The target is an ABM domain-containing protein.

Target sequence: MSNIVELASFYLKKEVSLPDFFQVSDKFNSEFLSVQKGYISRKLLVNGEKWLDLVIWETMEDAQNAVKEFYNSKPALEYASFMLENEGDLLHFSVQKSY

Starting nanobody, numbered sequentially along the chain: QVQLQESGGGLVQAGGSLRLSCAASGSTSGIYRMDWDRQAPGKQRELVATIRRDGSTEYADSVKGRFTISRDNAKNTVYLQMNSLKPEDTAVYYCNAKLLFRTADGSEYWGQGTQVTVSS

Backbone model:
Amino acid sequence: MSNIVELASFYLKKEVSLPDFFQVSDKFNSEFLSVQKGYISRKLLVNGEKWLDLVIWETMEDAQNAVKEFYNSKPALEYASFMLENEGDLLHFSVQKSY
Amino acid sequence: QVQLQESGGGLVQAGGSLRLSCAASGSTSGIYRMDWDRQAPGKQRELVATIRRDGSTEYADSVKGRFTISRDNAKNTVYLQMNSLKPEDTAVYYCNAKLLFRTADGSEYWGQGTQVTVSS
């Protein structure tokens, strides 16, 4: 079975404090992501103003279930409230080769 | 795909009330934000009210205190309670659903609109 790479890109709301954002990101990770079935790892990345959550999942089903549960999770929605709505992309890729 | 169906529009006397409904169907689990917009003849479409997945709401200044947006999650339905209606509220009212992230299937959906006419 190939692992799944999730790429969730977004922009922050203009007046967001980075310390506050990292605080809700930490809570999102500990209370939501780390307890999801099939969660492997996360990197929170930035290039300029564009942010990227890179998440590795065991299976596509696990990744898709986590997306559904995201919208029912208080810490996930609090994390999401820092983002500009409808400005990012959510993509899932199946790993074909690792080098 | 998400489909939106508005209802509850009609003709009402100034000072009266109407309740609009927007029922969402299809792949609704990813809806993060629901809006009511309106467009009067010859004017730009304007945002009237917003409700987000976490229950937070926002209103245009022109409707604050008179309009209330609410949601029934069990029915996947959003409501707009419009009280103390004025002739200036006459417009086509549109329901709009937004996802947090764009996906291959899209990120924003619109209803067909429902006419509200407030007579003086």

All structures and binding effects here are inferred by computation; none is measured.

The first mutant swaps G to Y at position 30 in the binder's CDR1 and F to I at position 101 in CDR3. G30 grazes target Y71, while F101 rests against target A8, G88, D89 and L90. The swaps are predicted to make the binder far less potent than its parent, the starting design. No reliable pose emerges, so contacts cannot show which swap is responsible.

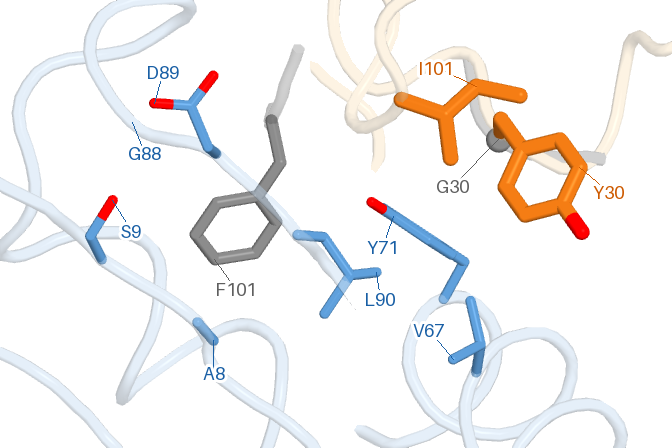
The swaps at 30 and 101 are laid onto the parent's pose near target Y71 and L90, with old side chains gray, new ones orange and target residues blue. In every panel, a dashed line is a polar contact in that particular model; only those that persist from model to model count as bonds in the text.

Next come R to Y at position 53 in CDR2 and L to Y at position 99 in CDR3. R53 lies against target Y71 and L77 and hydrogen-bonds to N72 and the Y71 backbone; L99 brushes target N86. The change hurts predicted binding. Y53 contacts L77 and bonds to its backbone, but binder Y32 loses target L77 and A80, and binder L100 loses target F70. The new ring at 53 may unsettle nearby packing.

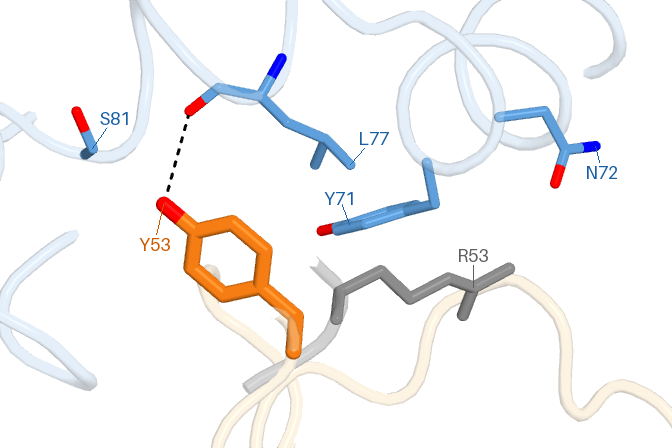
R to Y at position 53 is shown with target Y71, N72 and L77.

This mutant has G to I at position 30, R to H at position 33 in CDR1 and R to K at position 52 in CDR2. G30 grazes target Y71, and both arginines form salt bridges with target E85. In the model, the swaps leave binding about the same, and the parent stays. I30 packs against Y71 and H33 hydrogen-bonds to E85, while K52 has no stable contact. Added packing may offset the lost charge pairing.

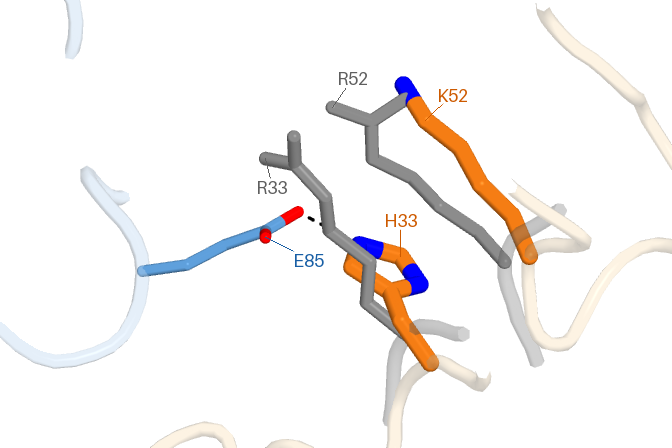
R to H at position 33 and R to K at position 52 appear with target E85.

R to K at position 52 is now paired with R to Y at position 53. The arginines engage target E85 and target Y71, N72 and L77, respectively. The pair appears to impair modelled binding. K52 keeps the salt bridge, and Y53 touches only L77. Binder Y32 bonds to E85 but again loses target L77 and A80, suggesting that tyrosine at 53 disturbs it.

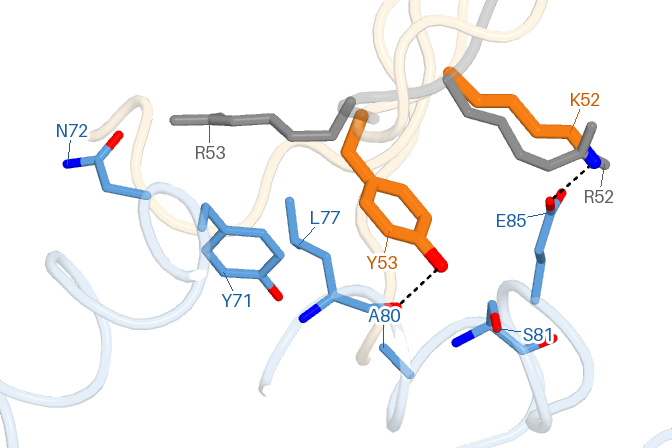
The swaps at 52 and 53 are shown with target Y71, L77 and E85.

The next swaps are R to P at position 53 and, in CDR3, R to V at position 102 and S to D at position 107. R53 sits against target Y71 and L77, R102 bonds to the target backbone at E87 and G88 and pairs with D89, and S107 hydrogen-bonds to target N86. With these swaps, computed binding is greatly diminished. The pose is uncertain, though removing positive charge and adding negative charge plausibly suits this acidic stretch poorly.

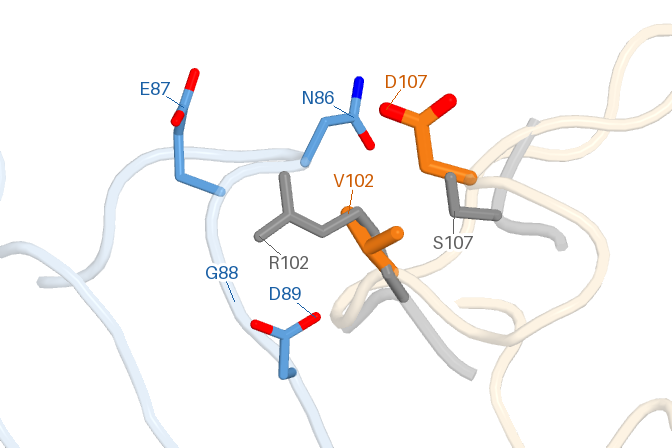
The swaps at 102 and 107 are shown with target N86 through D89.

R to Y at position 53 is combined with L to N at position 99 and D to E at position 105 in CDR3. R53 touches target Y71, N72 and L77, L99 brushes target N86, and D105 has no stable partner. The predicted result is a less potent binder than the parent. N99 gains a backbone hydrogen bond to N86, but Y53 keeps only L77, and binder Y32 and L100 lose packing. The recurring pattern points to the tyrosine.

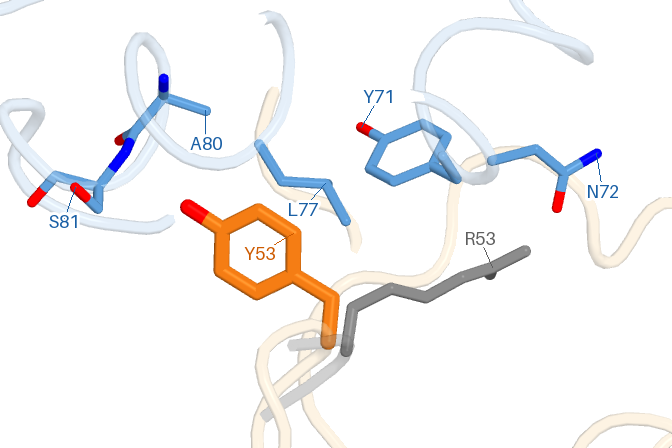
R to Y at position 53 is shown with target Y71, L77 and A80.

Another mutant swaps Y to K at position 32 in CDR1 and R to N at position 52. Y32 nestles among target Y71, L77, A80 and E85, and R52 pairs with E85. The change badly hurts predicted binding. No dependable pose remains; losing the ring against a largely hydrophobic helical surface, the salt bridge, or both could be the cause.

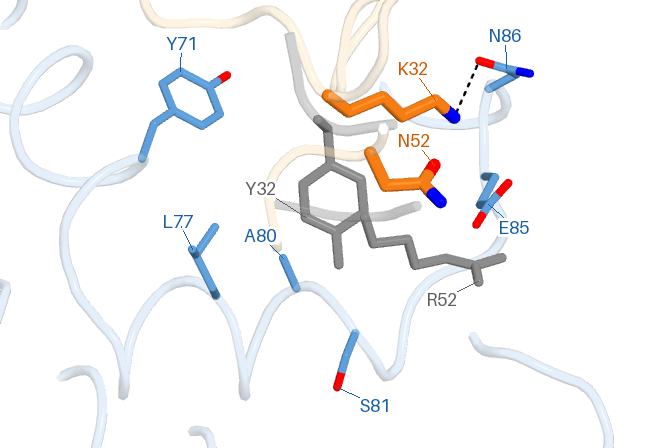
The swaps at 32 and 52 are shown with target Y71, L77, A80 and E85.

Here the swaps are D to M at position 54 in CDR2, L to T at position 99 and L to H at position 100 in CDR3. D54 and L99 only skim target L77 and N86, respectively, whereas L100 packs against target F70 and E85 and pairs backbones with N86. In the model, the mutant binds far worse. It cannot be placed with confidence, and polar histidine may be a poor substitute for leucine beside F70.

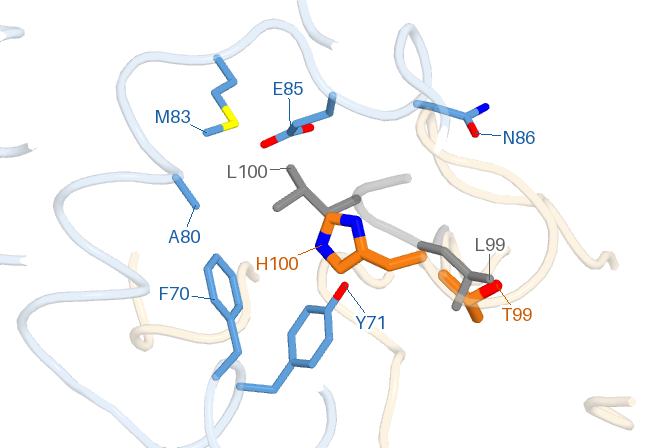
The swaps at 99 and 100 are laid onto the parent's pose near target F70, E85 and N86.

G to Q at position 30 comes with A to P at position 104 in CDR3. G30 grazes target Y71, and A104 has no stable contact. The pair appears to improve predicted binding greatly, and this mutant becomes the parent. Q30 packs against the target's helical V67 and Y71, and P104 against L91 on a target strand. Binder F101 also reaches target F10, while binder R102 and S107 engage target N86 further. Both swaps add contact surface and proline may stiffen the loop, but their shares cannot be separated.

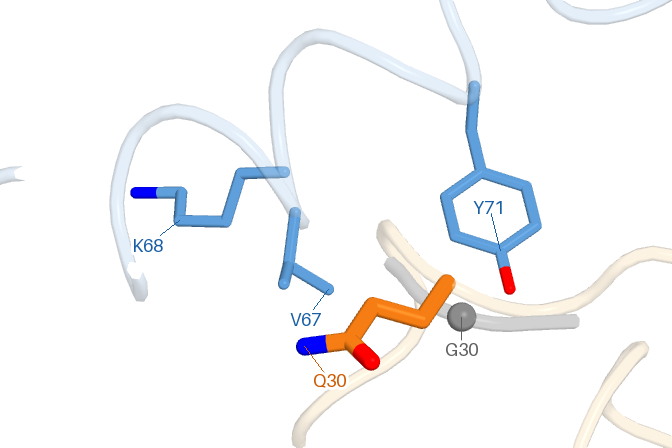
G to Q at position 30 is shown with target V67, K68 and Y71.

Within CDR3, the next mutant has K to R at position 98, L to F at position 99 and E to Q at position 108. K98 and E108 skim target N86, to which the L99 backbone now hydrogen-bonds. With these swaps, modelled binding is enhanced, and all are carried forward. F99 keeps the bond, Q108 still skims N86, and R98 has no stable contact. Binder R52 no longer sits near the like-charged target K13, which may help; otherwise the contacts explain little.

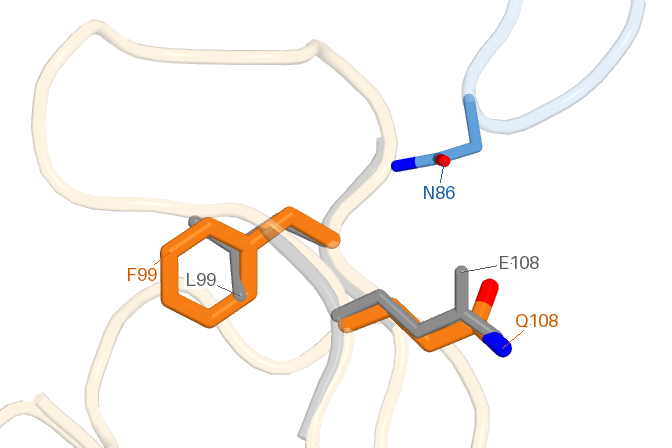
The swaps at 99 and 108 are shown with target N86.

Next are R to V at position 53, T to I at position 103 in CDR3 and D to E at position 105. R53 still engages target Y71, N72 and L77, T103 brushes target L90, and D105 has no stable partner. The swaps are predicted to make the binder more potent, giving a new parent. V53 touches only L77, which binder Y32 loses, and contacts at 103 and 105 are unchanged. The arginine's hydrogen bonds seem dispensable here. Compact valine may suit L77, though the contacts do not clearly explain the gain.

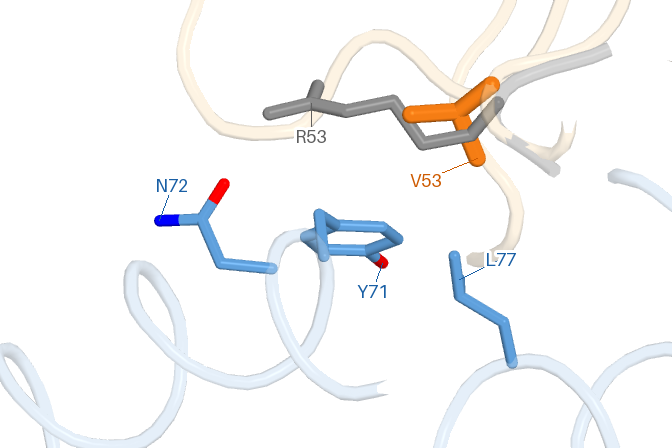
R to V at position 53 is shown with target Y71, N72 and L77.

This mutant swaps L to S at position 100, R to V at position 102 and I to A at position 103. L100 now packs among target F70, Y71, A80 and E85, R102 runs along target N86 through L90, and I103 brushes L90. The change severely hurts computed binding. No trustworthy pose results, perhaps because the smaller side chains give up both hydrophobic packing and the salt bridge to target D89.

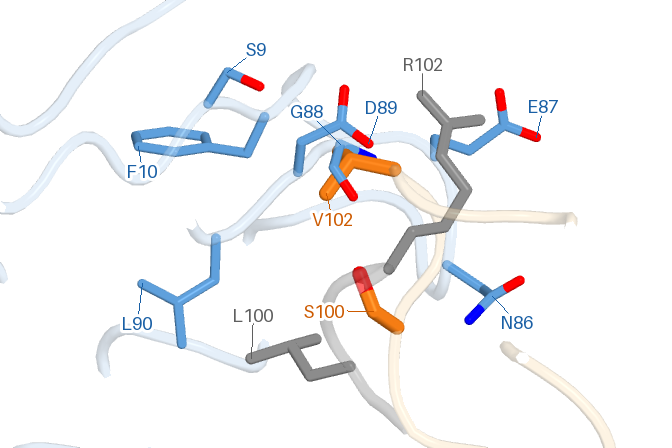
The swaps at 100 and 102 are laid onto the parent's pose near target N86 through L90.

Y to N at position 32 is paired with S to L at position 107. Y32 lies against target Y71, A80 and E85, and S107 hydrogen-bonds to target N86. In the model, the swaps leave the binder far worse at binding. N32 bonds to E85 without replacing the ring's packing, L107 has no stable contact, and binder F99 loses its bond to N86. Either the missing ring or the missing hydroxyl could account for this.

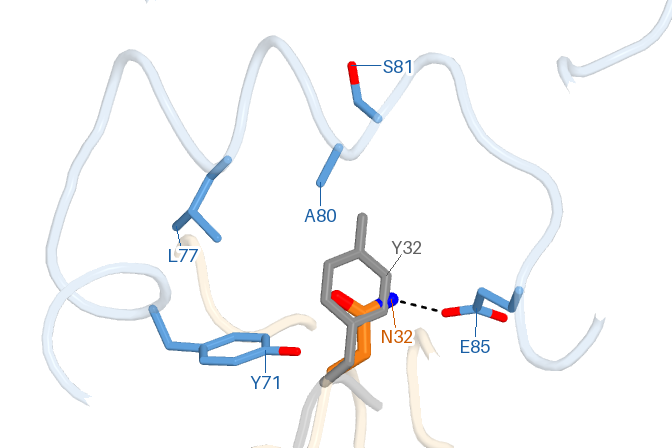
Y to N at position 32 is shown with target Y71, A80 and E85.

Then come S to Q at position 29 in CDR1 and I to F at position 103. S29 rests on target K68, and I103 skims target L90. The pair appears to impair predicted binding sharply. Q29 keeps K68, and F103 only grazes target N86. Binder F99, L100 and F101 lose contact with target N86, Y71 and F10, respectively, so the added bulk may shift CDR3.

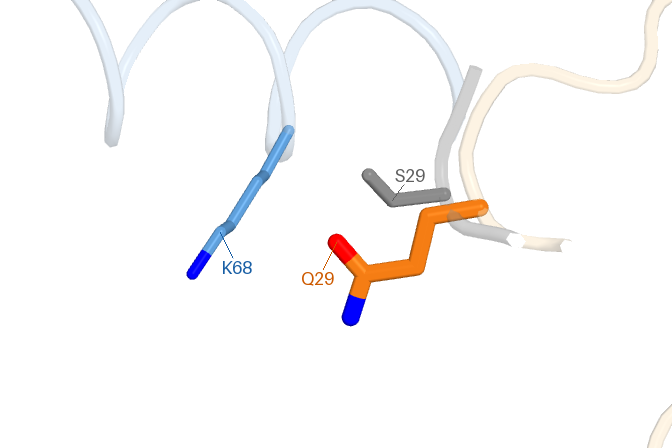
S to Q at position 29 is shown with target K68.

The next pair is V to Y at position 53 and F to L at position 99. V53 touches target L77, and the F99 backbone bonds to target N86. With these swaps, computed binding is much diminished. Both contacts survive, but binder Y32 and L100 lose target Y71, and L100 also loses target F70. This echoes the earlier Y53 mutants, although the swap at 99 may contribute.

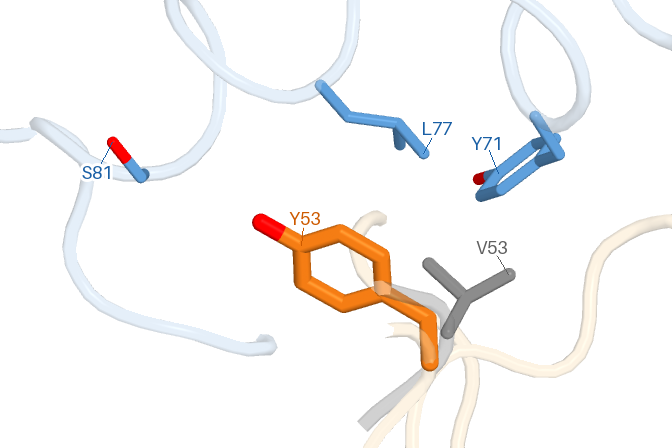
V to Y at position 53 is shown with target Y71, L77 and S81.

Q to S at position 30 joins M to T at position 34 in CDR1 and F to N at position 99. Q30 lies against target V67 and Y71, M34 has no stable target contact, and F99 bonds to target N86. The binder is predicted to be far less potent than the parent. N99 keeps the backbone bond, but S30 only grazes Y71, and binder L100 loses Y71. Serine is probably too short to replace glutamine.

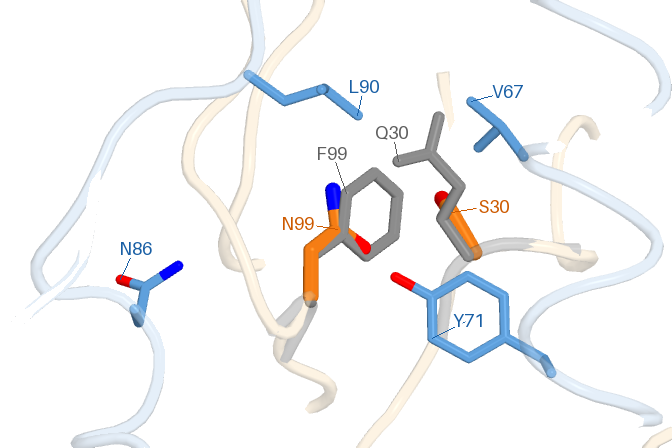
The swaps at 30 and 99 are shown with target V67, Y71 and N86.

Another CDR3 mutant has L to I at position 100, R to Y at position 102 and I to L at position 103. L100 sits among target F70, Y71, A80 and E85, R102 follows target N86 through L90, and I103 brushes L90. The change greatly hurts modelled binding. The pose is unresolved; tyrosine cannot form the salt bridge to target D89, and isoleucine's branching may fit poorly at 100.

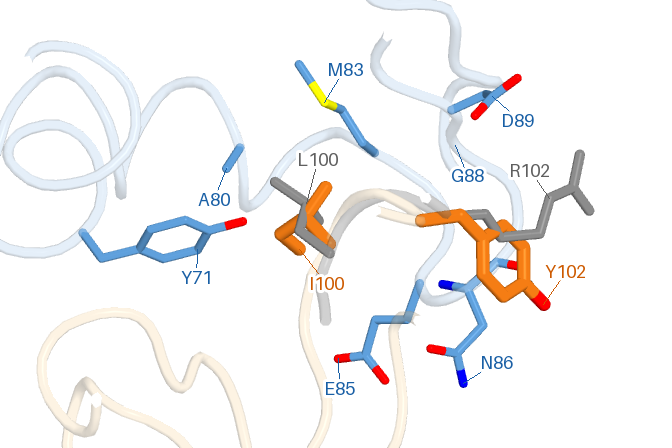
The swaps at 100 and 102 are shown with target Y71, A80, E85 and D89.

Q to G at position 30 and F to L at position 99 restore starting residues. Q30 packs against target V67 and Y71, and F99 bonds to target N86. In the model, the swaps leave binding far weaker. L99 retains the backbone bond, while G30 merely skims Y71. Lost glutamine packing is the likeliest cause, though an indirect role for F99 remains possible.

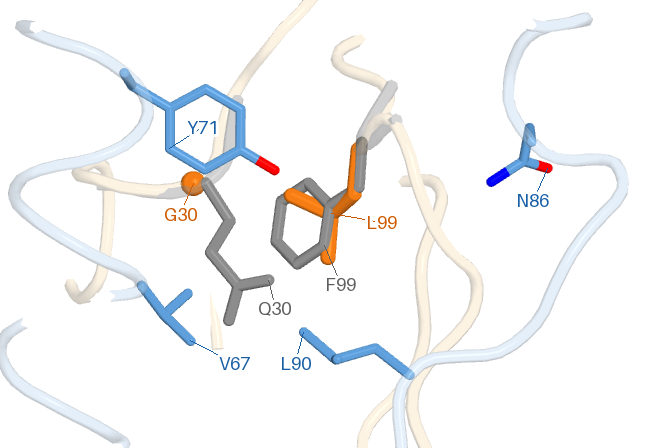
The reversions at 30 and 99 are shown with target V67, Y71 and N86.

Q to L at position 30 comes with E to N at position 58 in CDR2 and P to E at position 104. Q30 contacts target V67 and Y71, E58 has no stable partner, and P104 rests on target L91. The swaps appear to impair predicted binding severely. L30 bonds to Y71 through its backbone but lacks the glutamine's packing, and neither N58 nor E104 holds a contact. Lost packing at both 30 and 104 probably matters.

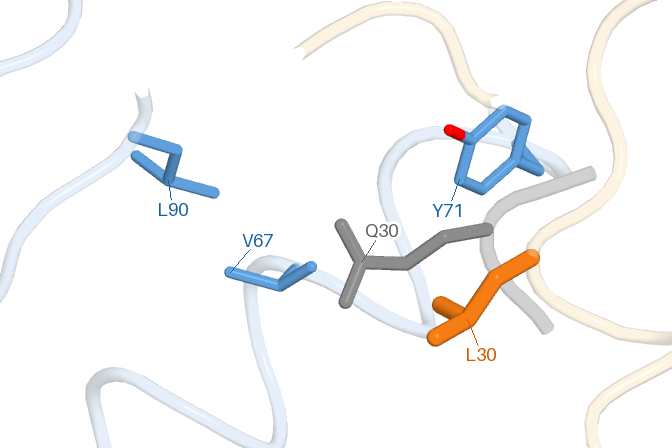
Q to L at position 30 is shown with target V67 and Y71.

The best design is the standing parent, which carries Q30, V53, R98, F99, I103, P104, E105 and Q108 and is predicted to bind far better than the start, with a confidently modelled interface.

Final sequence: QVQLQESGGGLVQAGGSLRLSCAASGSTSQIYRMDWDRQAPGKQRELVATIRVDGSTEYADSVKGRFTISRDNAKNTVYLQMNSLKPEDTAVYYCNARFLFRIPEGSQYWGQGTQVTVSS

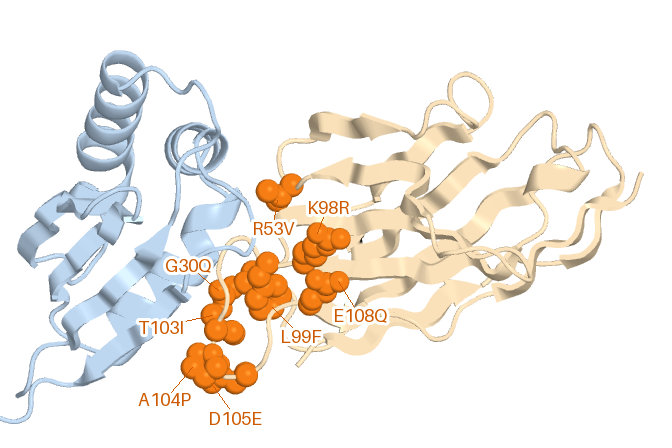
The final complex shows the target in pale blue and the binder in pale orange, with side chains that differ from the start as orange spheres.

The predictions favor a binder that covers the target's helical surface from V67 to A80 while laying CDR3 along its loop and strand from E85 to L91. On the helical side, they favor binder Q30 against V67 and Y71, an aromatic ring at 32, leucine at 100 and compact valine at 53 against L77. Along the loop and strand, they favor binder F101 against A8, F10 and L90, arginine at 102 for D89, proline at 104 for L91, and serine at 107 for N86, supported by backbone hydrogen bonds from CDR3. Binder R33 and R52 complement target E85, though one mutant replaces both at no net predicted cost. Binder F99 is worth keeping, even if its contacts do not show why.

The predictions disfavor tyrosine at 53, a very small residue at 30, small or polar replacements at 32 and 100, loss of the arginine at 102, and extra bulk at 29 and 103 together. Every mutant combines swaps, so each preference for a single position remains an inference.